Substitutions in a minibinder against Coccomyxa METTL21D

The target was a probable protein-lysine methyltransferase, METTL21D, from Coccomyxa, possibly a single domain of it. Its site consisted mostly of loops, with some strand and helix, and mixed charged and hydrophobic side chains.

Target sequence: MSLCRSRFQRPYIHRIRLPGADHEVTLTIKQARFTAEGFASTVWDSSIVMAKYFERCAERYRGLRCLDLSAGCGLVGIVLGTLGADVTATDLPGNLPLLADNFNTNGVAARVVEHWWGSEAAPLLPPFDVIIACDVMYIHDAIGNLITTLKAVSTKDTEVFIAHGRNRQAEATFLAACVGSFAVTDVASDELDPLYQCSDVRVMRLRKC

The starting binder had 79 residues and met the site with two helices: MSKEDKKELEDLIDMLEILMEARNNVYELIDELRDDDDDGNDDNKPELKELKEMKKEVQEMINEVMYEIFLMLEQMRKQ

The predicted pose of the binder on its target:
């Protein structure tokens, strides 16, 4: 077996047409292969849907403080940074090198910070105007810690987006845990990019009570 | 974890990589059609409708493979 480890998947190429620009911005998003420990940092359909949502509302996020919580490859945070947002992106320590490399490769400044759900939020420098969490609904036991983090980093004015595909076993647990803490609505299908939206991806909007 | 289990997991991961590349290619084609016609009405673009169906089929295969990987990783965690 080679000491060169598992190779990465080919990068995902993401194209953005900025308002008022004559050209596309092209992002190169490196991906990590699954390992026996279960880590995977690949670009999922939920992240693509969410990225295209922000691109449709591009000027709204300029200058806002945005948190990409458990950012994976960083697609959504990198898109928001490209649109002019002030981005903080988090993940567990094993993924931080890939996440930081993707921000650097695309020339997007961001704070890339370790965060375990439920741990102290002060290092993230809360609060944030916008919080994004994609594909966070697959472990029931983690939901309580997720809610703790979301409460610690948001205010009543914070817009929280939760996006996930079919791997959403903990969705009912999450919704129950939101009662009394967050009001939950769906992002309407007509707010999503018609070329990228699909029935498998749900996008929820949360507001702290 | 047996040698057979490791090979099965690697085969599933290889299949997932192929499927994700196919999905990315479909997204690239979808994006090219948007550049050619900027009216936002995709009901008049049979090629775009076909690409959306293809993306849906590929995504269903991705979801199936992901679920199989999840089941294998969950079994290894319990052991």
């Amino acid at each position: 077996m080679s000491l060169c480890r598992s190779r990465f998947q080919r990068p995902y190429i993401h194209r953005i047409r900025l308002p008022g620009a004559d050209h596309e911005v092209t992002l190169t998003i490196k991906q990590a292969r699954f390992t026996a420990e279960g880590f995977a940092s690949t670009v999922w359909d939920s992240s693509i849907v969410m990225a295209k949502y922000f691109e449709r509302c591009a000027e709204r996020y300029r200058g806002l403080r945005c948190l990409d919580l458990s950012a994976g490859c960083g697609l959504v945070g990198i898109v928001l940074g490209t649109l002019g947002a002030d981005v903080t992106a988090t993940d567990l320590p094993g993924n931080l090198p890939l996440l930081a490399d993707n921000f650097n490769t695309n020339g997007v400044a961001a704070r890339v910070v370790e965060h375990w759900w439920g741990s102290e939020a002060a290092p993230l420098l809360p609060p944030f105007d916008v919080i994004i969490a994609c594909d966070v609904m697959y472990i029931h036991d983690a939901i309580g810690n997720l809610i703790t983090t979301l409460k610690a980093v948001s205010t009543k004015d914070t817009e929280v987006f939760i996006a996930h595909g079919r791997n959403r076993q903990a969705e009912a647990t999450f919704l129950a845990a939101c009662v009394g803490s967050f009001a939950v609505t769906d992002v309407a299908s007509d707010e999503l990019d018609p070329l990228y939206q699909c029935s498998d991806v749900r996008v929820m909007r949360l507001r702290k009570c | 974890m047996s040698k057979e289990d490791k090979k099965e997991l690697e085969d599933l991961i290889d299949m997932l990589e192929i499927l994700m590349e196919a999905r990315n290619n479909v997204y690239e084609l979808i994006d090219e059609l948007r550049d050619d016609d900027d009216d936002g009405n995709d009901d008049n673009k049979p090629e775009l409708k076909e690409l959306k169906e293809m993306k849906k089929e590929v995504q269903e295969m991705i979801n199936e493979v992901m679920y199989e990987i999840f089941l294998m990783l969950e079994q290894m965690r319990k052991q």

All structures here were modeled, so every effect on binding is a prediction rather than a measurement. Substitutions always refer to the binder.

The first variant combined D31→F and K55→R. On helix 1, D31 sat near the like charge of target E24; on helix 2, K55 grazed target Y196 and C198. The predicted gain was large, and this became the current lead. F31 lay against target R15 and E24, while R55 formed salt bridges with target D45 and D200. Relief of repulsion and new charge pairing could both have contributed.

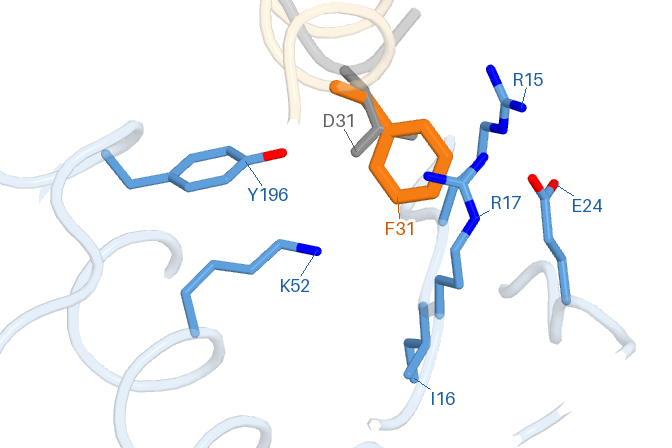
D31→F near target R15, I16, R17 and E24, with the old side chain gray, the new one orange and target residues blue. Throughout, dashed lines are the polar contacts of just the one model drawn; the text counts only contacts that most of the models share.

E17→F and Y27→R came next, both on helix 1. E17 had touched target Q9, and Y27 target I48 and Y196. Predicted affinity fell sharply. F17 met target F8, and R27 paired with target D45 but left Y196. Burying charge where a ring had been may have been costly, though neither substitution was tested alone.

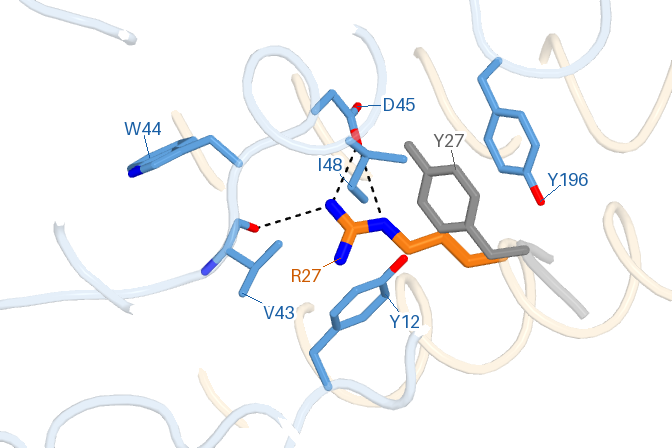
Y27→R near target Y12, D45, I48 and Y196.

F31→W and R34→S altered the ring against target R15 and E24 and an arginine that bridged to target D193 and leaned on L195. The pair was predicted to impair binding. W31 reached target I16 and R17 as well, but S34 lost the salt bridge and binder I30 lost target L195 and Y196, perhaps outweighing the broader ring contact.

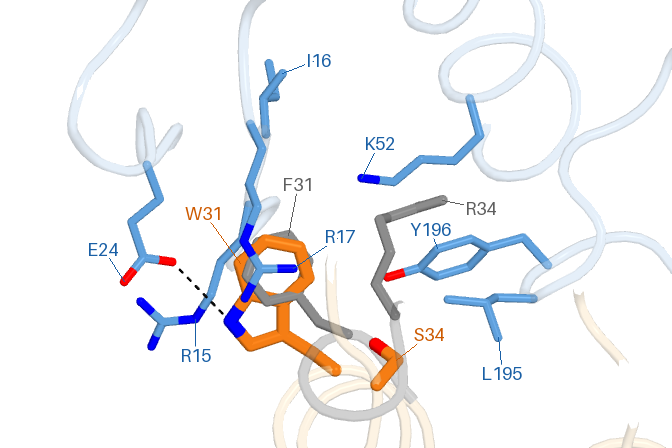
F31→W and R34→S near target R15, R17, E24 and L195.

E17→G removed the side chain that touched target Q9. Predicted affinity was essentially unchanged, and the lead stood. Glycine made no consistent contact, suggesting that the glutamate contributed little.

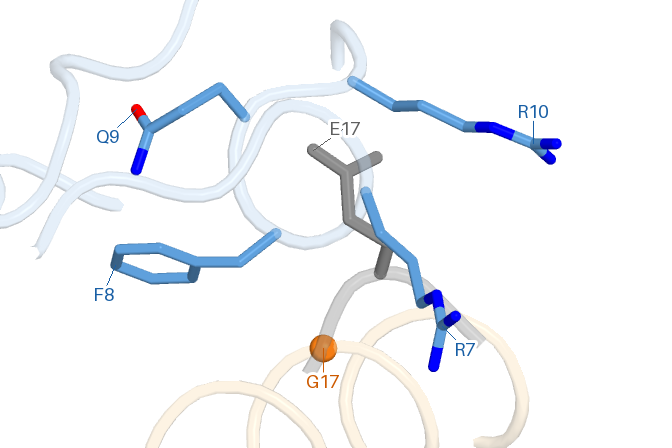
E17→G near target F8, Q9 and R10.

E32→Y was paired with K52→A. E32 had formed a salt bridge with target R15, while binder K52 touched target L195 and hydrogen-bonded to the backbone of P194 and Q197. There was no clear predicted gain or loss. Both new residues made only glancing contact, but the binder shifted and its R55 found the backbone of target L195 and Q197, possibly compensating.

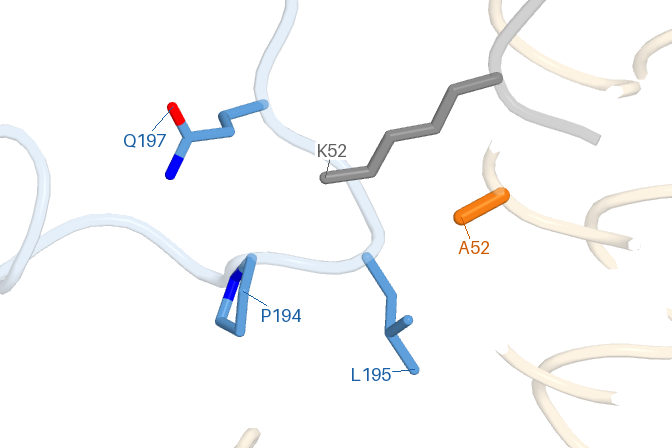
K52→A near target P194, L195 and Q197.

E17→W and K52→Y put aromatics in place of the contact with target Q9 and those same backbone hydrogen bonds. Predicted affinity was much lower. W17 lay against target Q31 and R33, Y52 kept only target L195, and binder I30 and L48 lost hydrophobic contacts. Since both positions had tolerated small residues, added bulk may have disturbed the fit.

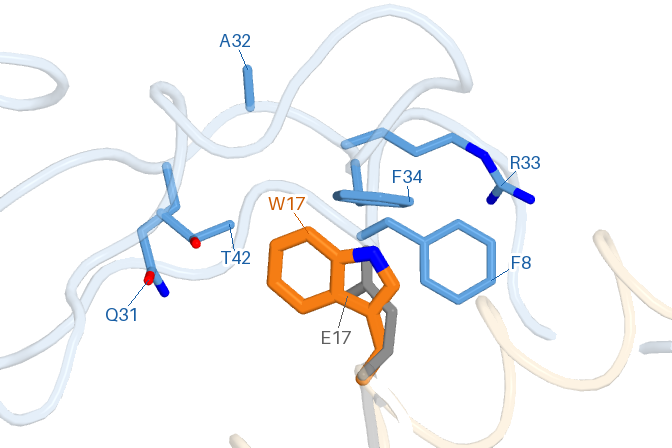
E17→W near target Q31, R33 and F34, with the old binder superimposed on the new pose.

M20→E and E32→Q replaced helix 1 residues that touched target T42 and paired with target R15, respectively. Predicted binding held about level. The pose shifted, with E20 hydrogen-bonding to target Q9 and Q31, while Q32 only brushed R15. The new polar contacts may have offset those lost.

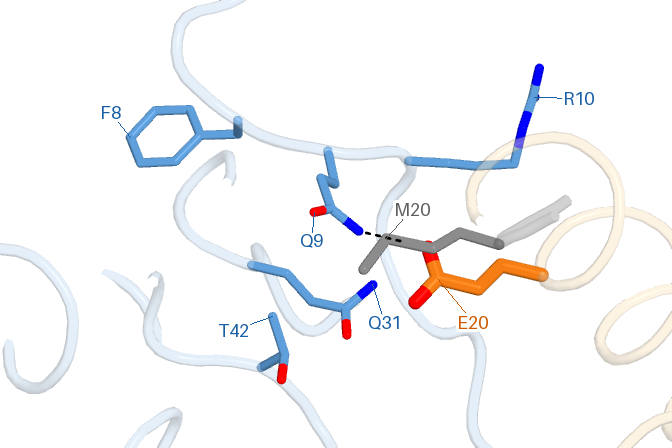
M20→E near target Q9, Q31 and T42.

R34→H changed the arginine contacting target D193 and L195. This made little difference to predicted affinity. Histidine instead rested against target R17 and hydrogen-bonded to it, so the salt bridge appeared replaceable.

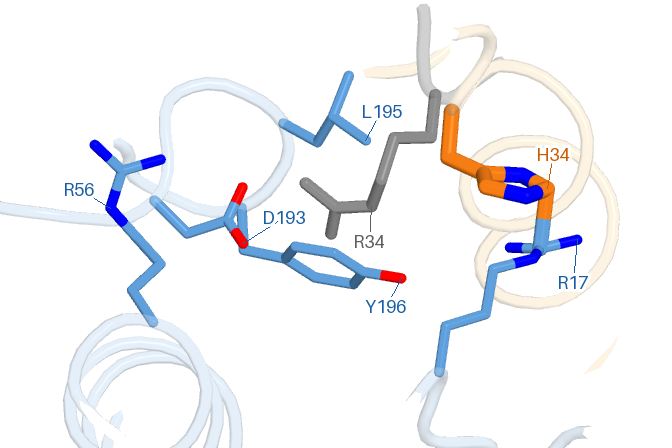
R34→H near target R17, D193 and L195.

I13→K altered a helix 1 residue that only skimmed target R33 in the current lead. The result was a predicted loss. Lysine did contact target F34, but a positive charge beside that ring and target R33 was probably unwelcome.

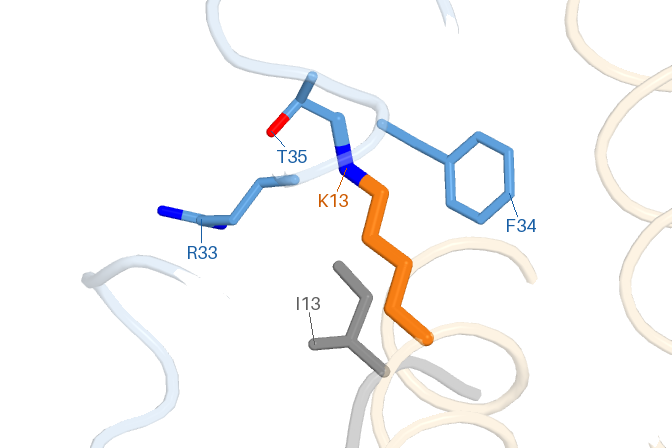
I13→K near target R33, F34 and T35.

E17→K and F31→H together changed the contacts with target Q9 and with target R15 and E24. They were predicted to impair binding severely. The complex could not be modeled with confidence, so no contacts could explain the result.

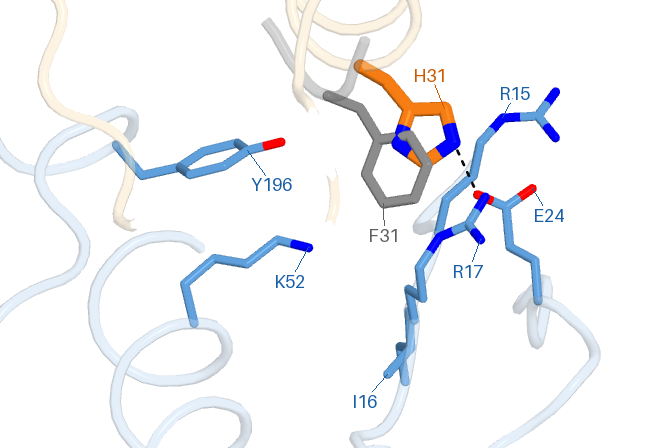
F31→H near target R15, R17 and E24.

F31→Q, again at the ring against target R15 and E24, accompanied D42→F, at a helix 2 residue that scarcely reached target P194. Predicted affinity dropped steeply. Q31 hydrogen-bonded to target R15 and F42 met target L195, but binder E32 lost its salt bridge to R15. Losing the ring at 31 was a plausible cause, though F42 may have shared the blame.

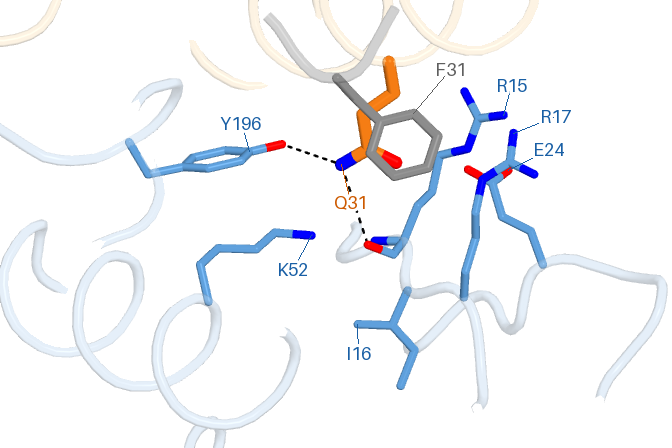
F31→Q near target R15, I16 and E24.

E60→D shortened a helix 2 side chain that lay along target R166 and paired with its charge. Predicted affinity hardly moved. Aspartate kept the salt bridge, so the extra length seemed unnecessary.

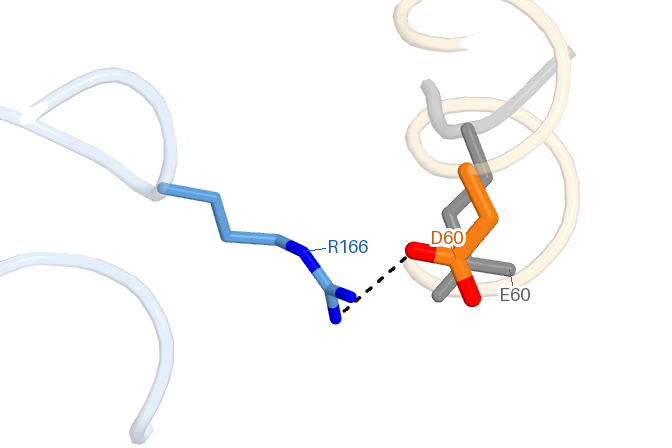
E60→D beside target R166.

F31→H was then made alone, at the contact with target R15 and E24. Predicted affinity fell, though less than when E17→K accompanied it. Histidine retained both neighbors and hydrogen-bonded to E24, but binder E32 and R55 lost their salt bridges. The smaller, more polar ring probably suited this surface less well.

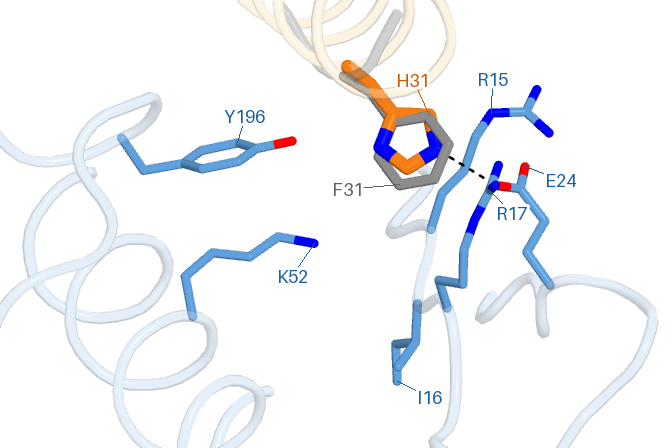
F31→H near target R15, I16, R17 and E24.

L16→F changed a helix 1 leucine with no persistent target contact in the current lead. Predicted affinity rose markedly, and the variant became the current lead, retaining F31 and R55. F16 nestled among target F8, F34, A40, T42 and W44, apparently filling an aromatic pocket that leucine had left largely empty. Binder R55 gave up its salt bridges for hydrogen bonds to the backbone of target Y196 and Q197, and binder R23 paired with target D45.

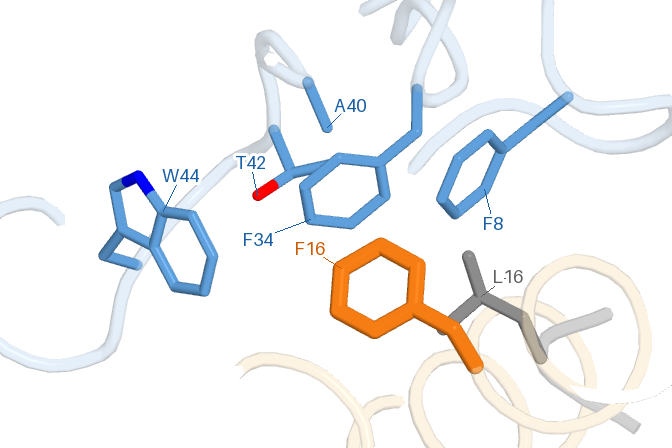
L16→F near target F8, F34, A40, T42 and W44.

N63→Y enlarged a helix 2 residue that had only slight contact with target R166. The predicted effect was neutral, and asparagine stayed. Tyrosine lay against R166, but covering this flexible loop side chain seemed to add little.

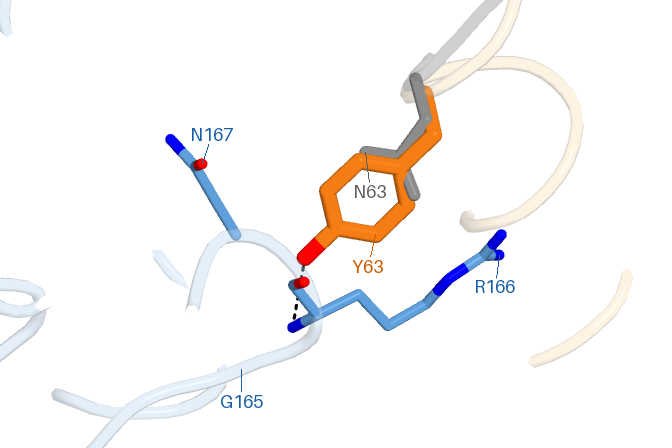
N63→Y near target G165, R166 and N167.

E28→D shortened a helix 1 residue that rested on target R15 and formed a salt bridge with it. Predicted affinity remained similar. The bridge survived, suggesting that either acid would serve.

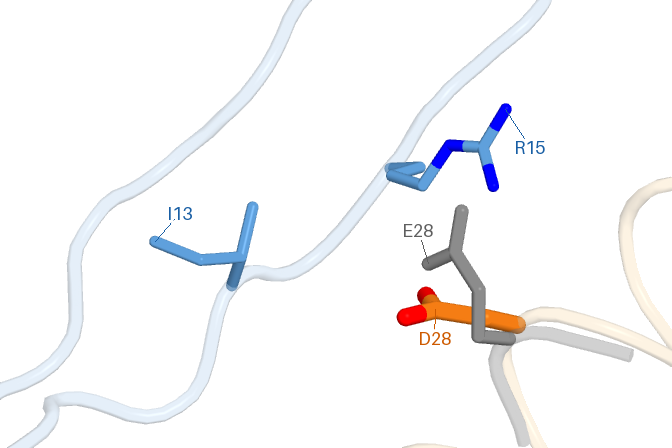
E28→D near target I13 and R15.

F31→D restored the starting residue where the ring now touched target R15, I16, R17 and E24. The predicted loss was large. Aspartate paired with target R17 and hydrogen-bonded to Y196, but again faced the negative charge of E24. With R55 and F16 retained, this showed that F31 mattered in its own right, probably by covering the surface without repulsion.

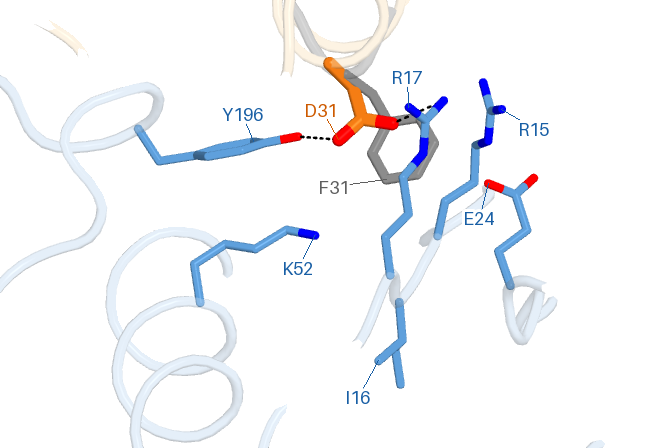
F31→D near target R15, R17, E24 and Y196.

The best design overall was the L16→F variant, which also carried D31→F and K55→R. Its interface was modeled confidently, and its predicted affinity was far higher than that of the start.

Final sequence: MSKEDKKELEDLIDMFEILMEARNNVYELIFELRDDDDDGNDDNKPELKELKEMRKEVQEMINEVMYEIFLMLEQMRKQ

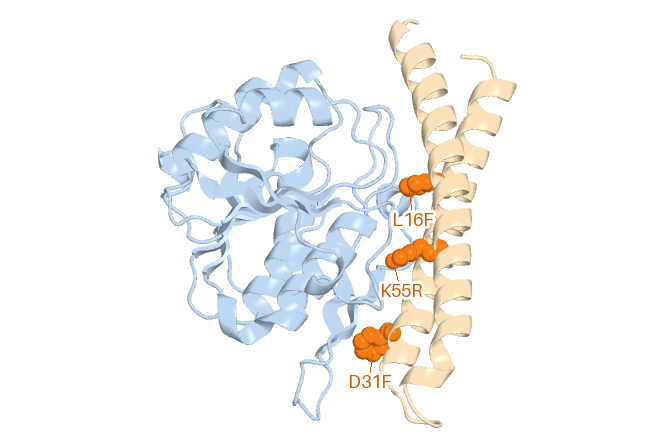
The final complex, with the target pale blue, the binder pale orange and side chains that differ from the start as orange spheres.

For this target, the predictions favor two phenylalanines on binder helix 1: F16 in the pocket lined by target F8, F34 and W44, and F31 across target R15, I16, R17 and E24. Around them, the model placed binder Y27 against target I48 and Y196, and binder I30 and L48 against target L195, which argues for keeping aromatic or aliphatic side chains there. Binder R55 hydrogen-bonded to the neighboring target backbone, although its contribution was never isolated. Either acid suited binder positions 28 and 60, facing target R15 and R166.

The predictions disfavor aspartate or histidine at binder position 31 and lysine at 13. Tryptophan or glutamine at 31, aromatics or lysine at 17, arginine at 27, serine at 34, phenylalanine at 42 and tyrosine at 52 are also suspect, but appeared only in paired substitutions. Several individual salt bridges proved dispensable in the models, where well-fitted aromatic rings seemed to count for more.